# Designing a nanobody against a bacterial PilT domain protein

Target, a bacterial PilT domain protein: MSVEAFFDTNVLVYCFEPREPAKQKRALEMIDRALREGTGIVSTQVVQEFLNLATRKFAHAFTGNDLRAFLDSVLAPLCQVFPDANLFRSALEVKDETGYSFYDSLIVAGALRAGCVRLYSEDLQDGRTIRGLRIENPFLV

Starting nanobody, with both chains numbered sequentially: EVQLVESGGGLVQAGESLRLSCAASGSISRILQMGWYRQPPGKQREGVAAIIKWGGGSYAESVKGRFAISKANAKNTVYLQMNSLRPEDTAVYYCKVLRKDTDYWGQGTQVTVSS

The two are predicted to dock like this:
Amino acid sequence: MSVEAFFDTNVLVYCFEPREPAKQKRALEMIDRALREGTGIVSTQVVQEFLNLATRKFAHAFTGNDLRAFLDSVLAPLCQVFPDANLFRSALEVKDETGYSFYDSLIVAGALRAGCVRLYSEDLQDGRTIRGLRIENPFLV
Amino acid sequence: EVQLVESGGGLVQAGESLRLSCAASGSISRILQMGWYRQPPGKQREGVAAIIKWGGGSYAESVKGRFAISKANAKNTVYLQMNSLRPEDTAVYYCKVLRKDTDYWGQGTQVTVSS
Repeated sequence: MSVEAFFDTNVLVYCFEPREPAKQKRALEMIDRALREGTGIVSTQVVQEFLNLATRKFAHAFTGNDLRAFLDSVLAPLCQVFPDANLFRSALEVKDETGYSFYDSLIVAGALRAGCVRLYSEDLQDGRTIRGLRIENPFLV
Repeated sequence: EVQLVESGGGLVQAGESLRLSCAASGSISRILQMGWYRQPPGKQREGVAAIIKWGGGSYAESVKGRFAISKANAKNTVYLQMNSLRPEDTAVYYCKVLRKDTDYWGQGTQVTVSS
């Protein structure tokens, strides 16, 4: 049984972007559904990228233990892909096939390993299919 | 389906503080965001601060460092602590709650800051 969707880091980032209210609303709904229904996941790479941004760019957004609470209630429950040598080999193969950067290829490799049918990302090419994984920008009309 | 009860507004002098509160009741499952907008006299309504279900706030640039948003989850209540108030903060302040895909709005509370 495959997991429906894999989320790229920007989906999580839009939860905290008040200047893009339509994208923020969409992102909040997507994360809420994934947590309730188990239909969406991330990898340790996504968790690391988000925490790096949150500690540098969103520091004012998180007071006291807010970031730790977000880690425990959102990031950890969604995180289903963990790195090993085979994941990195798969990322290198994806890089060769697509021409994407290594870290974008690693996102794709994680989604493939988890058996996802969709990768939600604003930055990757909407509509592209890689070995049955469809890349989709969830913020388009 | 969501009822909002706002309180804490009033008249204060510049430099003083106020704390607004907004309690949500009714169909409160799946509230994803709670926050505050304001409408200054003769101007469009603008976002002030918001907090999402899982924690973390966002602020308009004009209020960063002076206002702080927080949430009491057990009460489904959001608070806006407004410090170092200025005359330009004078506005009707509206509580907003996003439940699922629908925005719910409070009736508004007047905040007036005299110099």

Every structure, gain and loss described here is a computational estimate, not a measurement.

## Step 1: glycine in place of Lys100, serine in place of Asp101

Q: Do these swaps make the nanobody less sticky toward the target?

A: No, it is predicted to become stickier, and this is now the working design. In its CDR3 loop, position 100 makes no lasting contact either way, while 101 keeps a backbone hydrogen bond to target Lys25. These contacts leave the gain unexplained.

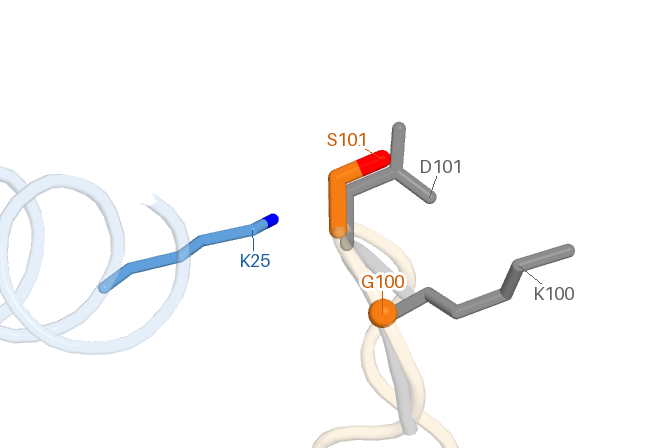
Gly100 and Ser101 with target Lys25, showing old side chains in gray, new ones in orange and target residues in blue. These views use one predicted model apiece and draw its polar contacts as dashes; only those that persist from model to model count as bonds in the text.

## Step 2: arginine in place of Gly55, leucine in place of Asp103

Q: Is binding tightened or loosened?

A: Greatly loosened, by the look of the prediction, which finds no reliable pose. CDR2's Gly55 grazes target Phe16 and Phe62, where arginine may be too bulky. Leucine cannot reproduce the salt bridge from CDR3's Asp103 to target Lys25.

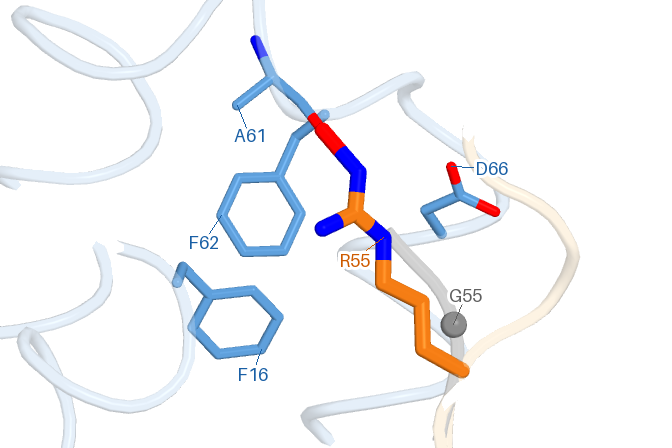
Arg55 with target Phe16, Ala61, Phe62 and Asp66.

## Step 3: glutamate in place of Leu32, histidine in place of Tyr59

Q: Would these swaps help or hurt the interaction?

A: Hurt badly, in the model, leaving the binding position uncertain. CDR1's Leu32 rests against target Leu28 and Asp32, so glutamate plausibly trades oily packing for charge repulsion. CDR2's Tyr59 has no stable target contact to lose.

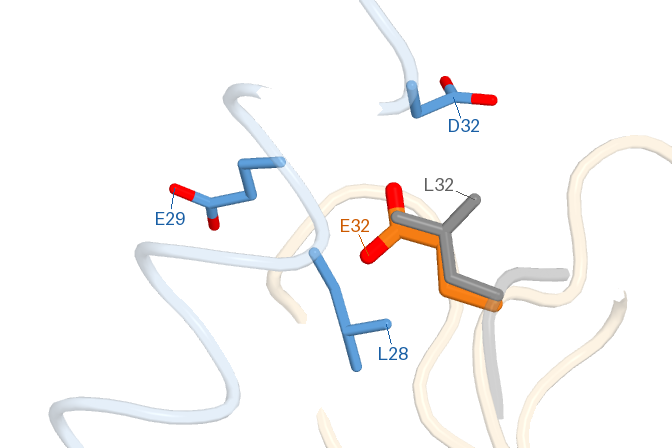
Glu32 with target Leu28, Glu29 and Asp32.

## Step 4: lysine in place of Arg30, tyrosine in place of Ser101

Q: Does this variant weaken or strengthen the association?

A: It is predicted to weaken it. In CDR1, Lys30 loses arginine's salt bridge to target Asp32 but stays near the like-charged target Arg36. Tyr101 exchanges the backbone bond to target Lys25 for hydrogen bonds to Arg26 and Glu29, apparently without compensating.

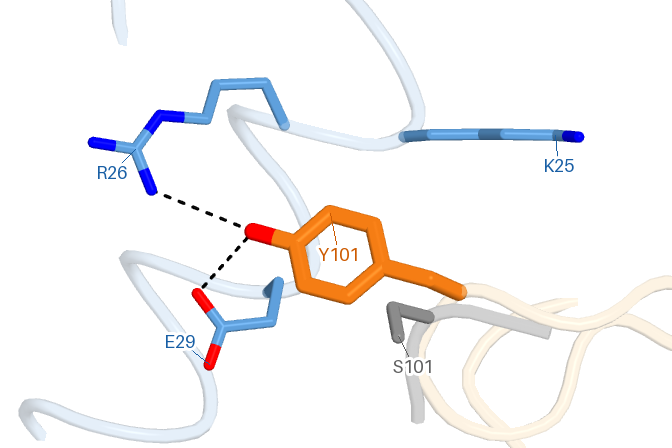
Tyr101 with target Lys25, Arg26 and Glu29.

## Step 5: leucine in place of Gly55, aspartate in place of Gly56

Q: Does the nanobody become less sticky?

A: Yes, less sticky, as modelled. Where the glycines only brush the target, Leu55 presses against its Phe16, Phe62 and Asp66, and Asp56 adds a backbone hydrogen bond to Asp66. However, nanobody Gln33, Gly57 and Ser58 lose their contacts with target Gln24, Ala61 and Pro18, respectively, suggesting that the bulk displaces CDR2.

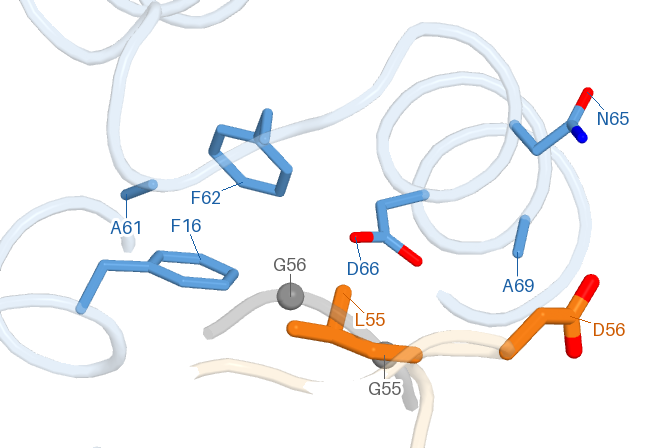
Leu55 and Asp56 with target Phe16, Phe62 and Asp66.

## Step 6: arginine in place of Gly100, aspartate in place of Ser101

Q: Do these swaps tighten or loosen binding?

A: They loosen it, by the computed estimate. Arg100 only skims target Glu29, and Asp101 keeps the backbone bond to target Lys25. Nanobody Asp103 loses its salt bridge to that lysine, a possible cause.

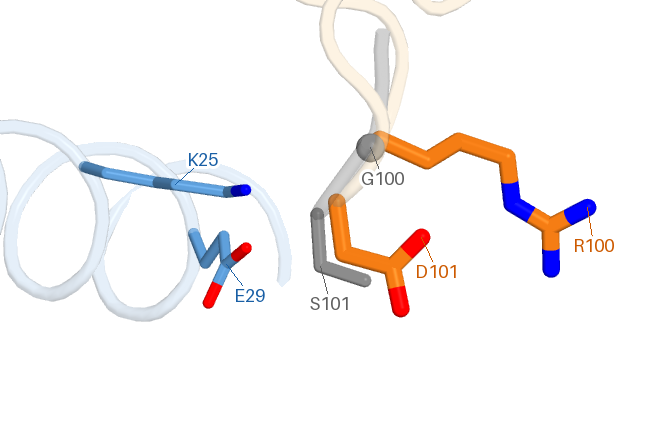
Arg100 and Asp101 with target Lys25 and Glu29.

## Step 7: proline in place of Gln33, leucine in place of Ile52

Q: Would this pair help or hurt?

A: Hurt severely, with no dependable pose predicted. Proline cannot supply the hydrogen bond from CDR1's Gln33 to target Gln24. CDR2's Ile52 nestles against target Phe16 and Leu28, where leucine's different branching may fit less well.

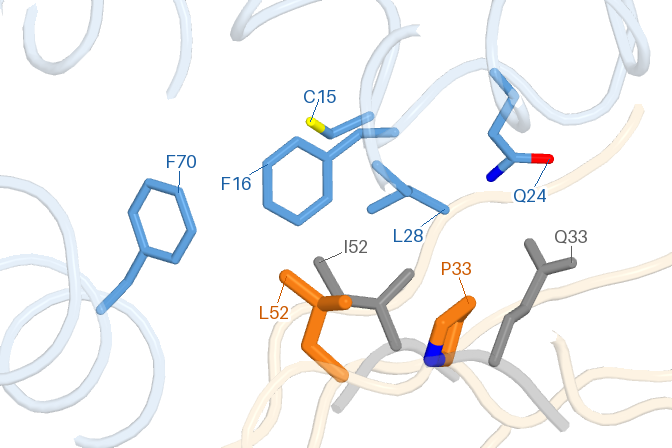
Pro33 and Leu52 with target Phe16, Gln24 and Leu28.

## Step 8: tyrosine in place of Trp54, asparagine in place of Ser101

Q: Is the association weakened or strengthened?

A: Weakened, computationally. CDR2's Trp54 covers a largely hydrophobic patch on the target's helices: Ile31, Asp32, Leu35, Phe70 and Val74. Tyrosine gains a hydrogen bond to Asp32 but loses Ile31, perhaps because its ring is smaller. Asn101 preserves the backbone bond to target Lys25.

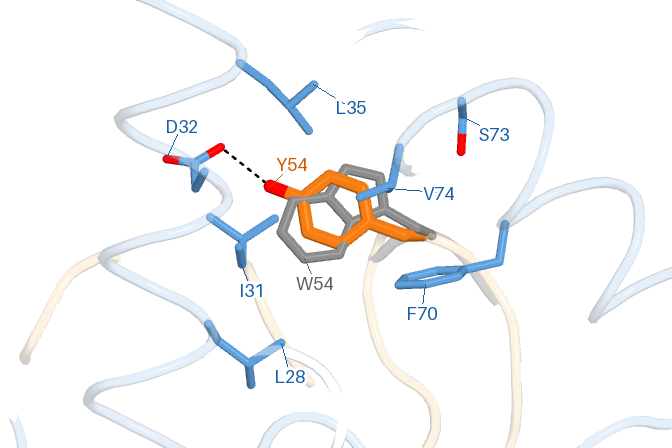
Tyr54 with target Ile31, Asp32, Leu35, Phe70 and Val74.

## Step 9: lysine in place of Gln33, threonine in place of Gly57

Q: Is this variant less sticky toward the target?

A: No, it is predicted to be stickier and becomes the working design. Lys33 retains the hydrogen bond to target Gln24 but no longer leans on Leu28. CDR2's Thr57 gives up glycine's backbone bond to target Ala61, now only brushing it. These contacts do not explain the improvement.

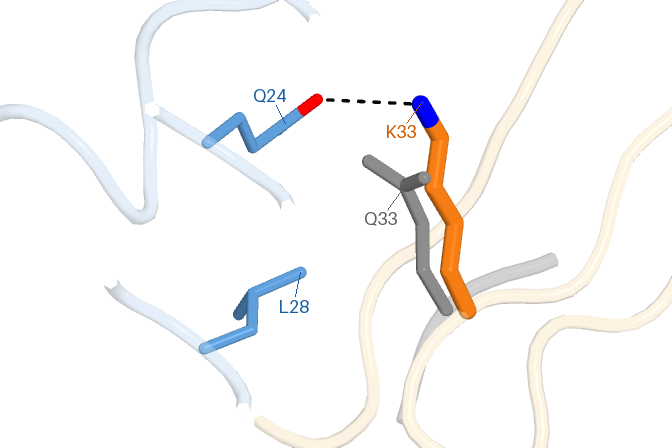
Lys33 with target Gln24 and Leu28.

## Step 10: tyrosine in place of Arg30, glutamine in place of Leu98

Q: With these swaps, is binding tightened or loosened?

A: Sharply loosened in the model, and the nanobody sits differently. Position 30 moves from target Arg36 to Lys25. CDR3's Leu98 lies against that lysine, whereas Gln98 just reaches target Ala61. Losing leucine's nonpolar packing may contribute.

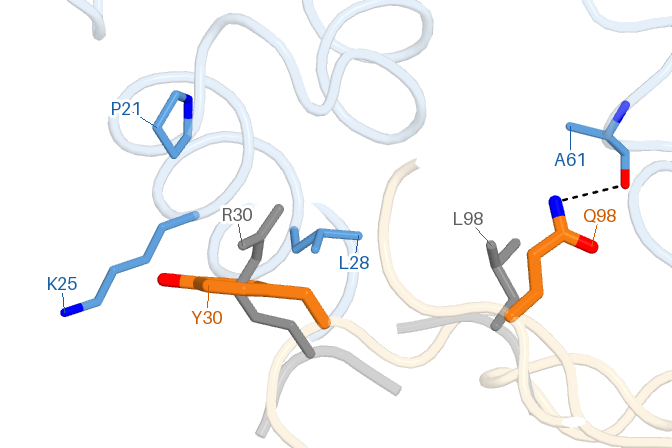
Tyr30 and Gln98 with target Lys25, Leu28 and Ala61, with the old binder overlaid.

## Step 11: proline in place of Leu32, asparagine in place of Leu98

Q: Would these swaps help or hurt?

A: Hurt greatly, by prediction, and no convincing pose emerges. Nanobody Leu32 lies along target Leu28, Glu29 and Asp32, and Leu98 against target Lys25. Rigid proline and polar asparagine probably grip this helix poorly.

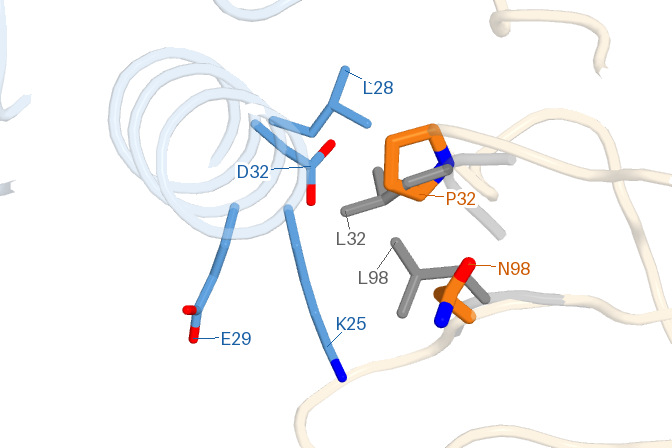
Pro32 and Asn98 overlaid on the earlier pose, with target Lys25, Leu28, Glu29 and Asp32.

## Step 12: aspartate in place of Arg30, tyrosine in place of Ile52

Q: Does this pair weaken or strengthen the association?

A: It weakens the modelled association considerably. Asp30 trades one like-charged neighbor, target Arg36, for another, target Asp32. Tyr52 keeps target Phe16 and hydrogen-bonds to Gln24, but both it and nanobody Trp54 lose target Leu28, suggesting disrupted hydrophobic packing.

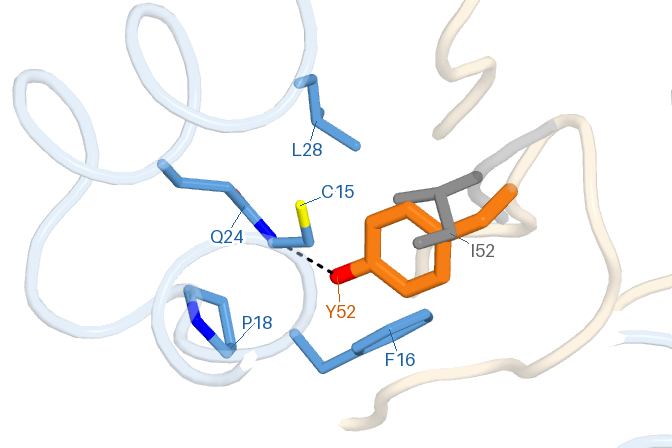
Tyr52 with target Phe16, Gln24 and Leu28.

## Step 13: glutamate in place of Leu32, arginine in place of Gly55

Q: Do these swaps make the nanobody less sticky?

A: Yes, far less in the prediction, which settles on no trustworthy pose. Glutamate could repel target Glu29 and Asp32, where leucine packs, and arginine could crowd the spot where glycine grazes target Asp66.

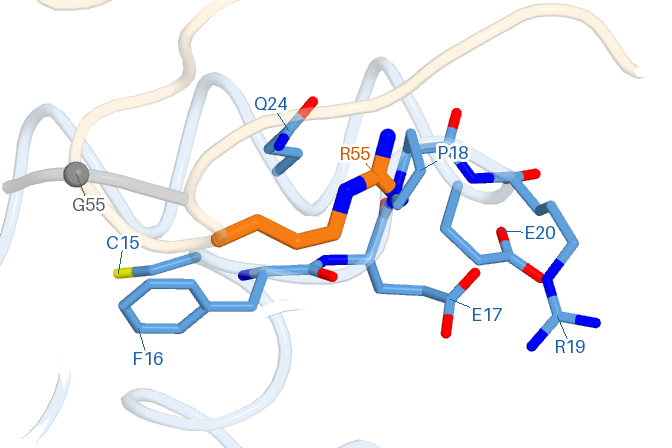
Arg55 overlaid on the earlier pose, with target Phe16, Glu17, Pro18 and Gln24.

## Step 14: arginine in place of Lys33, aspartate in place of Ser101

Q: Is binding tighter or looser?

A: Looser, by the look of the model. Arg33 still hydrogen-bonds to target Gln24, and Asp101's backbone to target Lys25, so the contacts offer no explanation.

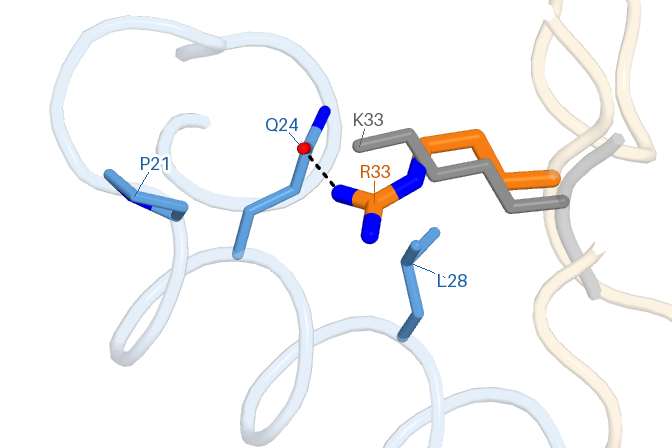
Arg33 with target Pro21, Gln24 and Leu28.

## Step 15: isoleucine in place of Leu32, glutamine in place of Lys53

Q: Would this variant help or hurt the interaction?

A: It is expected to hurt substantially, with no credible pose. Neutral glutamine cannot form the salt bridge from CDR2's Lys53 to target Asp32. Isoleucine stays oily but branches nearer the backbone, possibly spoiling leucine's fit against target Leu28.

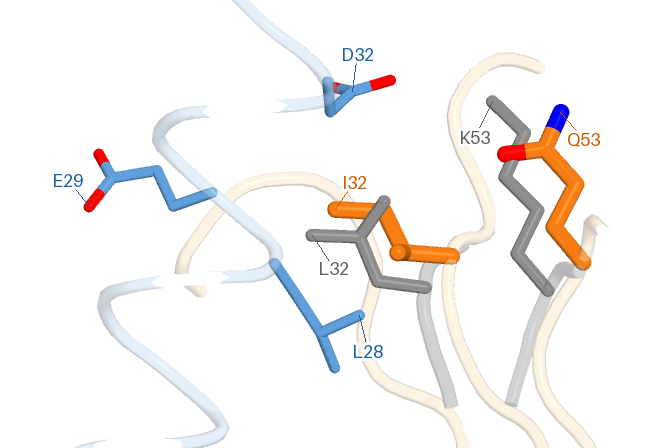
Ile32 and Gln53 with target Leu28, Glu29 and Asp32.

## Step 16: glutamine in place of Leu32, histidine in place of Ser101

Q: Do these swaps weaken or strengthen the association?

A: They weaken it markedly in the model, leaving the pose unresolved. Glutamine brings a polar group to leucine's place beside target Leu28, a plausible cost. Whether histidine could keep serine's backbone bond to target Lys25 is unknown.

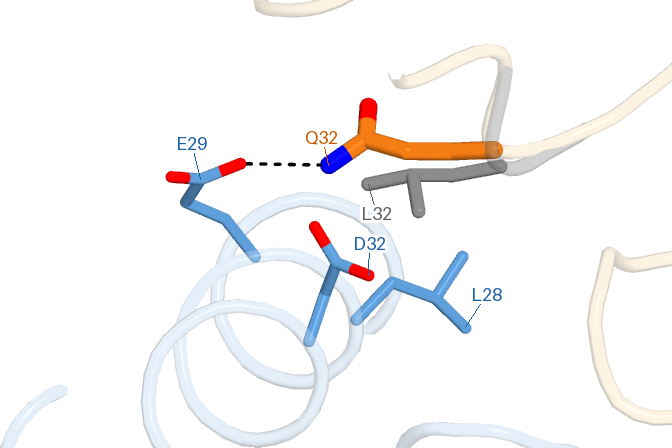
Gln32 with target Leu28, Glu29 and Asp32.

## Step 17: tyrosine in place of Trp54, aspartate in place of Ser101

Q: Does stickiness toward the target drop?

A: Yes, predicted stickiness drops. Tyr54 keeps tryptophan's hydrophobic partners, including target Ile31 this time, but loses target Asp32. Asp101 retains its backbone bond to target Lys25 while pressing against the like-charged Glu29. Either reduced coverage or repulsion could be responsible.

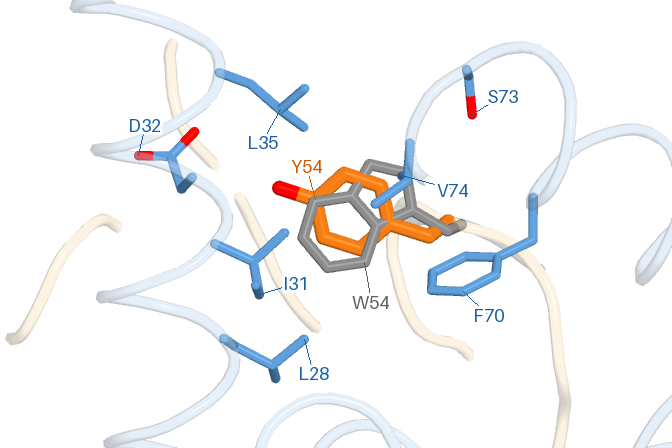
Tyr54 with target Leu28, Ile31, Leu35, Phe70 and Val74.

## Step 18: isoleucine in place of Leu32, alanine in place of Gly55

Q: Does this pair tighten or loosen binding?

A: It loosens computed binding greatly, and no firm pose appears. Both swaps are modest, suggesting that leucine's shape against target Leu28, or glycine's flexibility near target Asp66, is hard to replace.

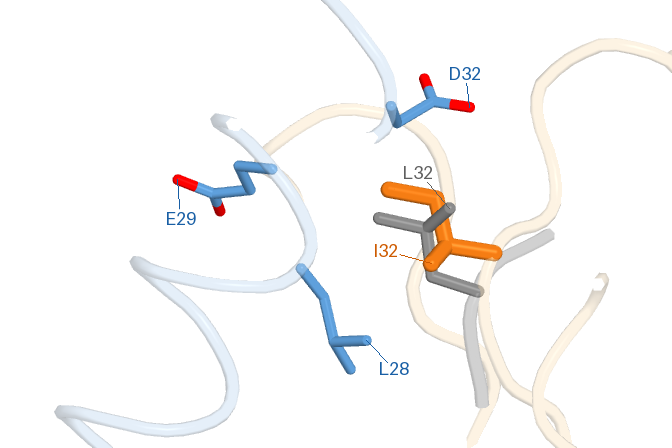
Ile32 with target Leu28, Glu29 and Asp32.

## The resulting design

The best design comes from step 9 and carries the swaps to Lys33, Thr57, Gly100 and Ser101. It is predicted to bind far better than the start, with moderate confidence in its interface.

Final nanobody: EVQLVESGGGLVQAGESLRLSCAASGSISRILKMGWYRQPPGKQREGVAAIIKWGGTSYAESVKGRFAISKANAKNTVYLQMNSLRPEDTAVYYCKVLRGSTDYWGQGTQVTVSS

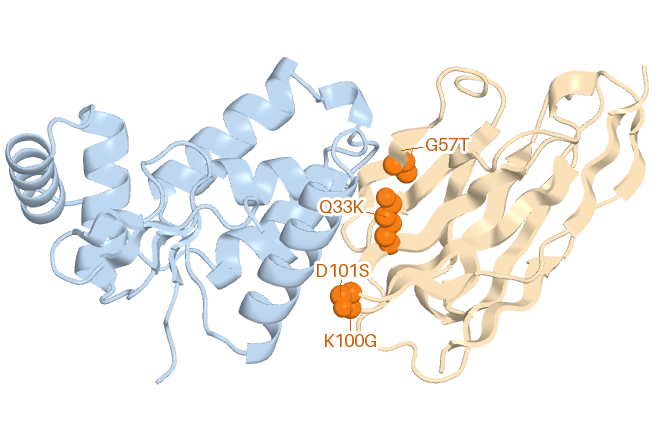
The final complex, with the target pale blue, the binder pale orange and the changed side chains as orange spheres.

## What this target wants

Every step pairs two swaps, so single-position preferences are inferences. The predictions favor hydrophobic packing around target Leu28, supplied by nanobody Leu32, Ile52 and Trp54, with the large tryptophan ring also covering target Ile31, Leu35, Phe70 and Val74. Nanobody Leu98 adds nonpolar contact with target Lys25.

Around this core, they favor opposite charges, with nanobody Lys53 meeting target Asp32 and nanobody Asp103 meeting target Lys25. A hydrogen-bond donor at nanobody position 33 serves target Gln24, and small residues appear to suit nanobody positions 55, 56, 100 and 101.

They disfavor replacing nanobody Leu32, since all such variants lose a reliable pose, as well as replacing Arg30, enlarging Gly55, or placing acids beside target Glu29 and Asp32. New contacts that come at the expense of existing ones bring no predicted reward in steps 4, 5 and 12.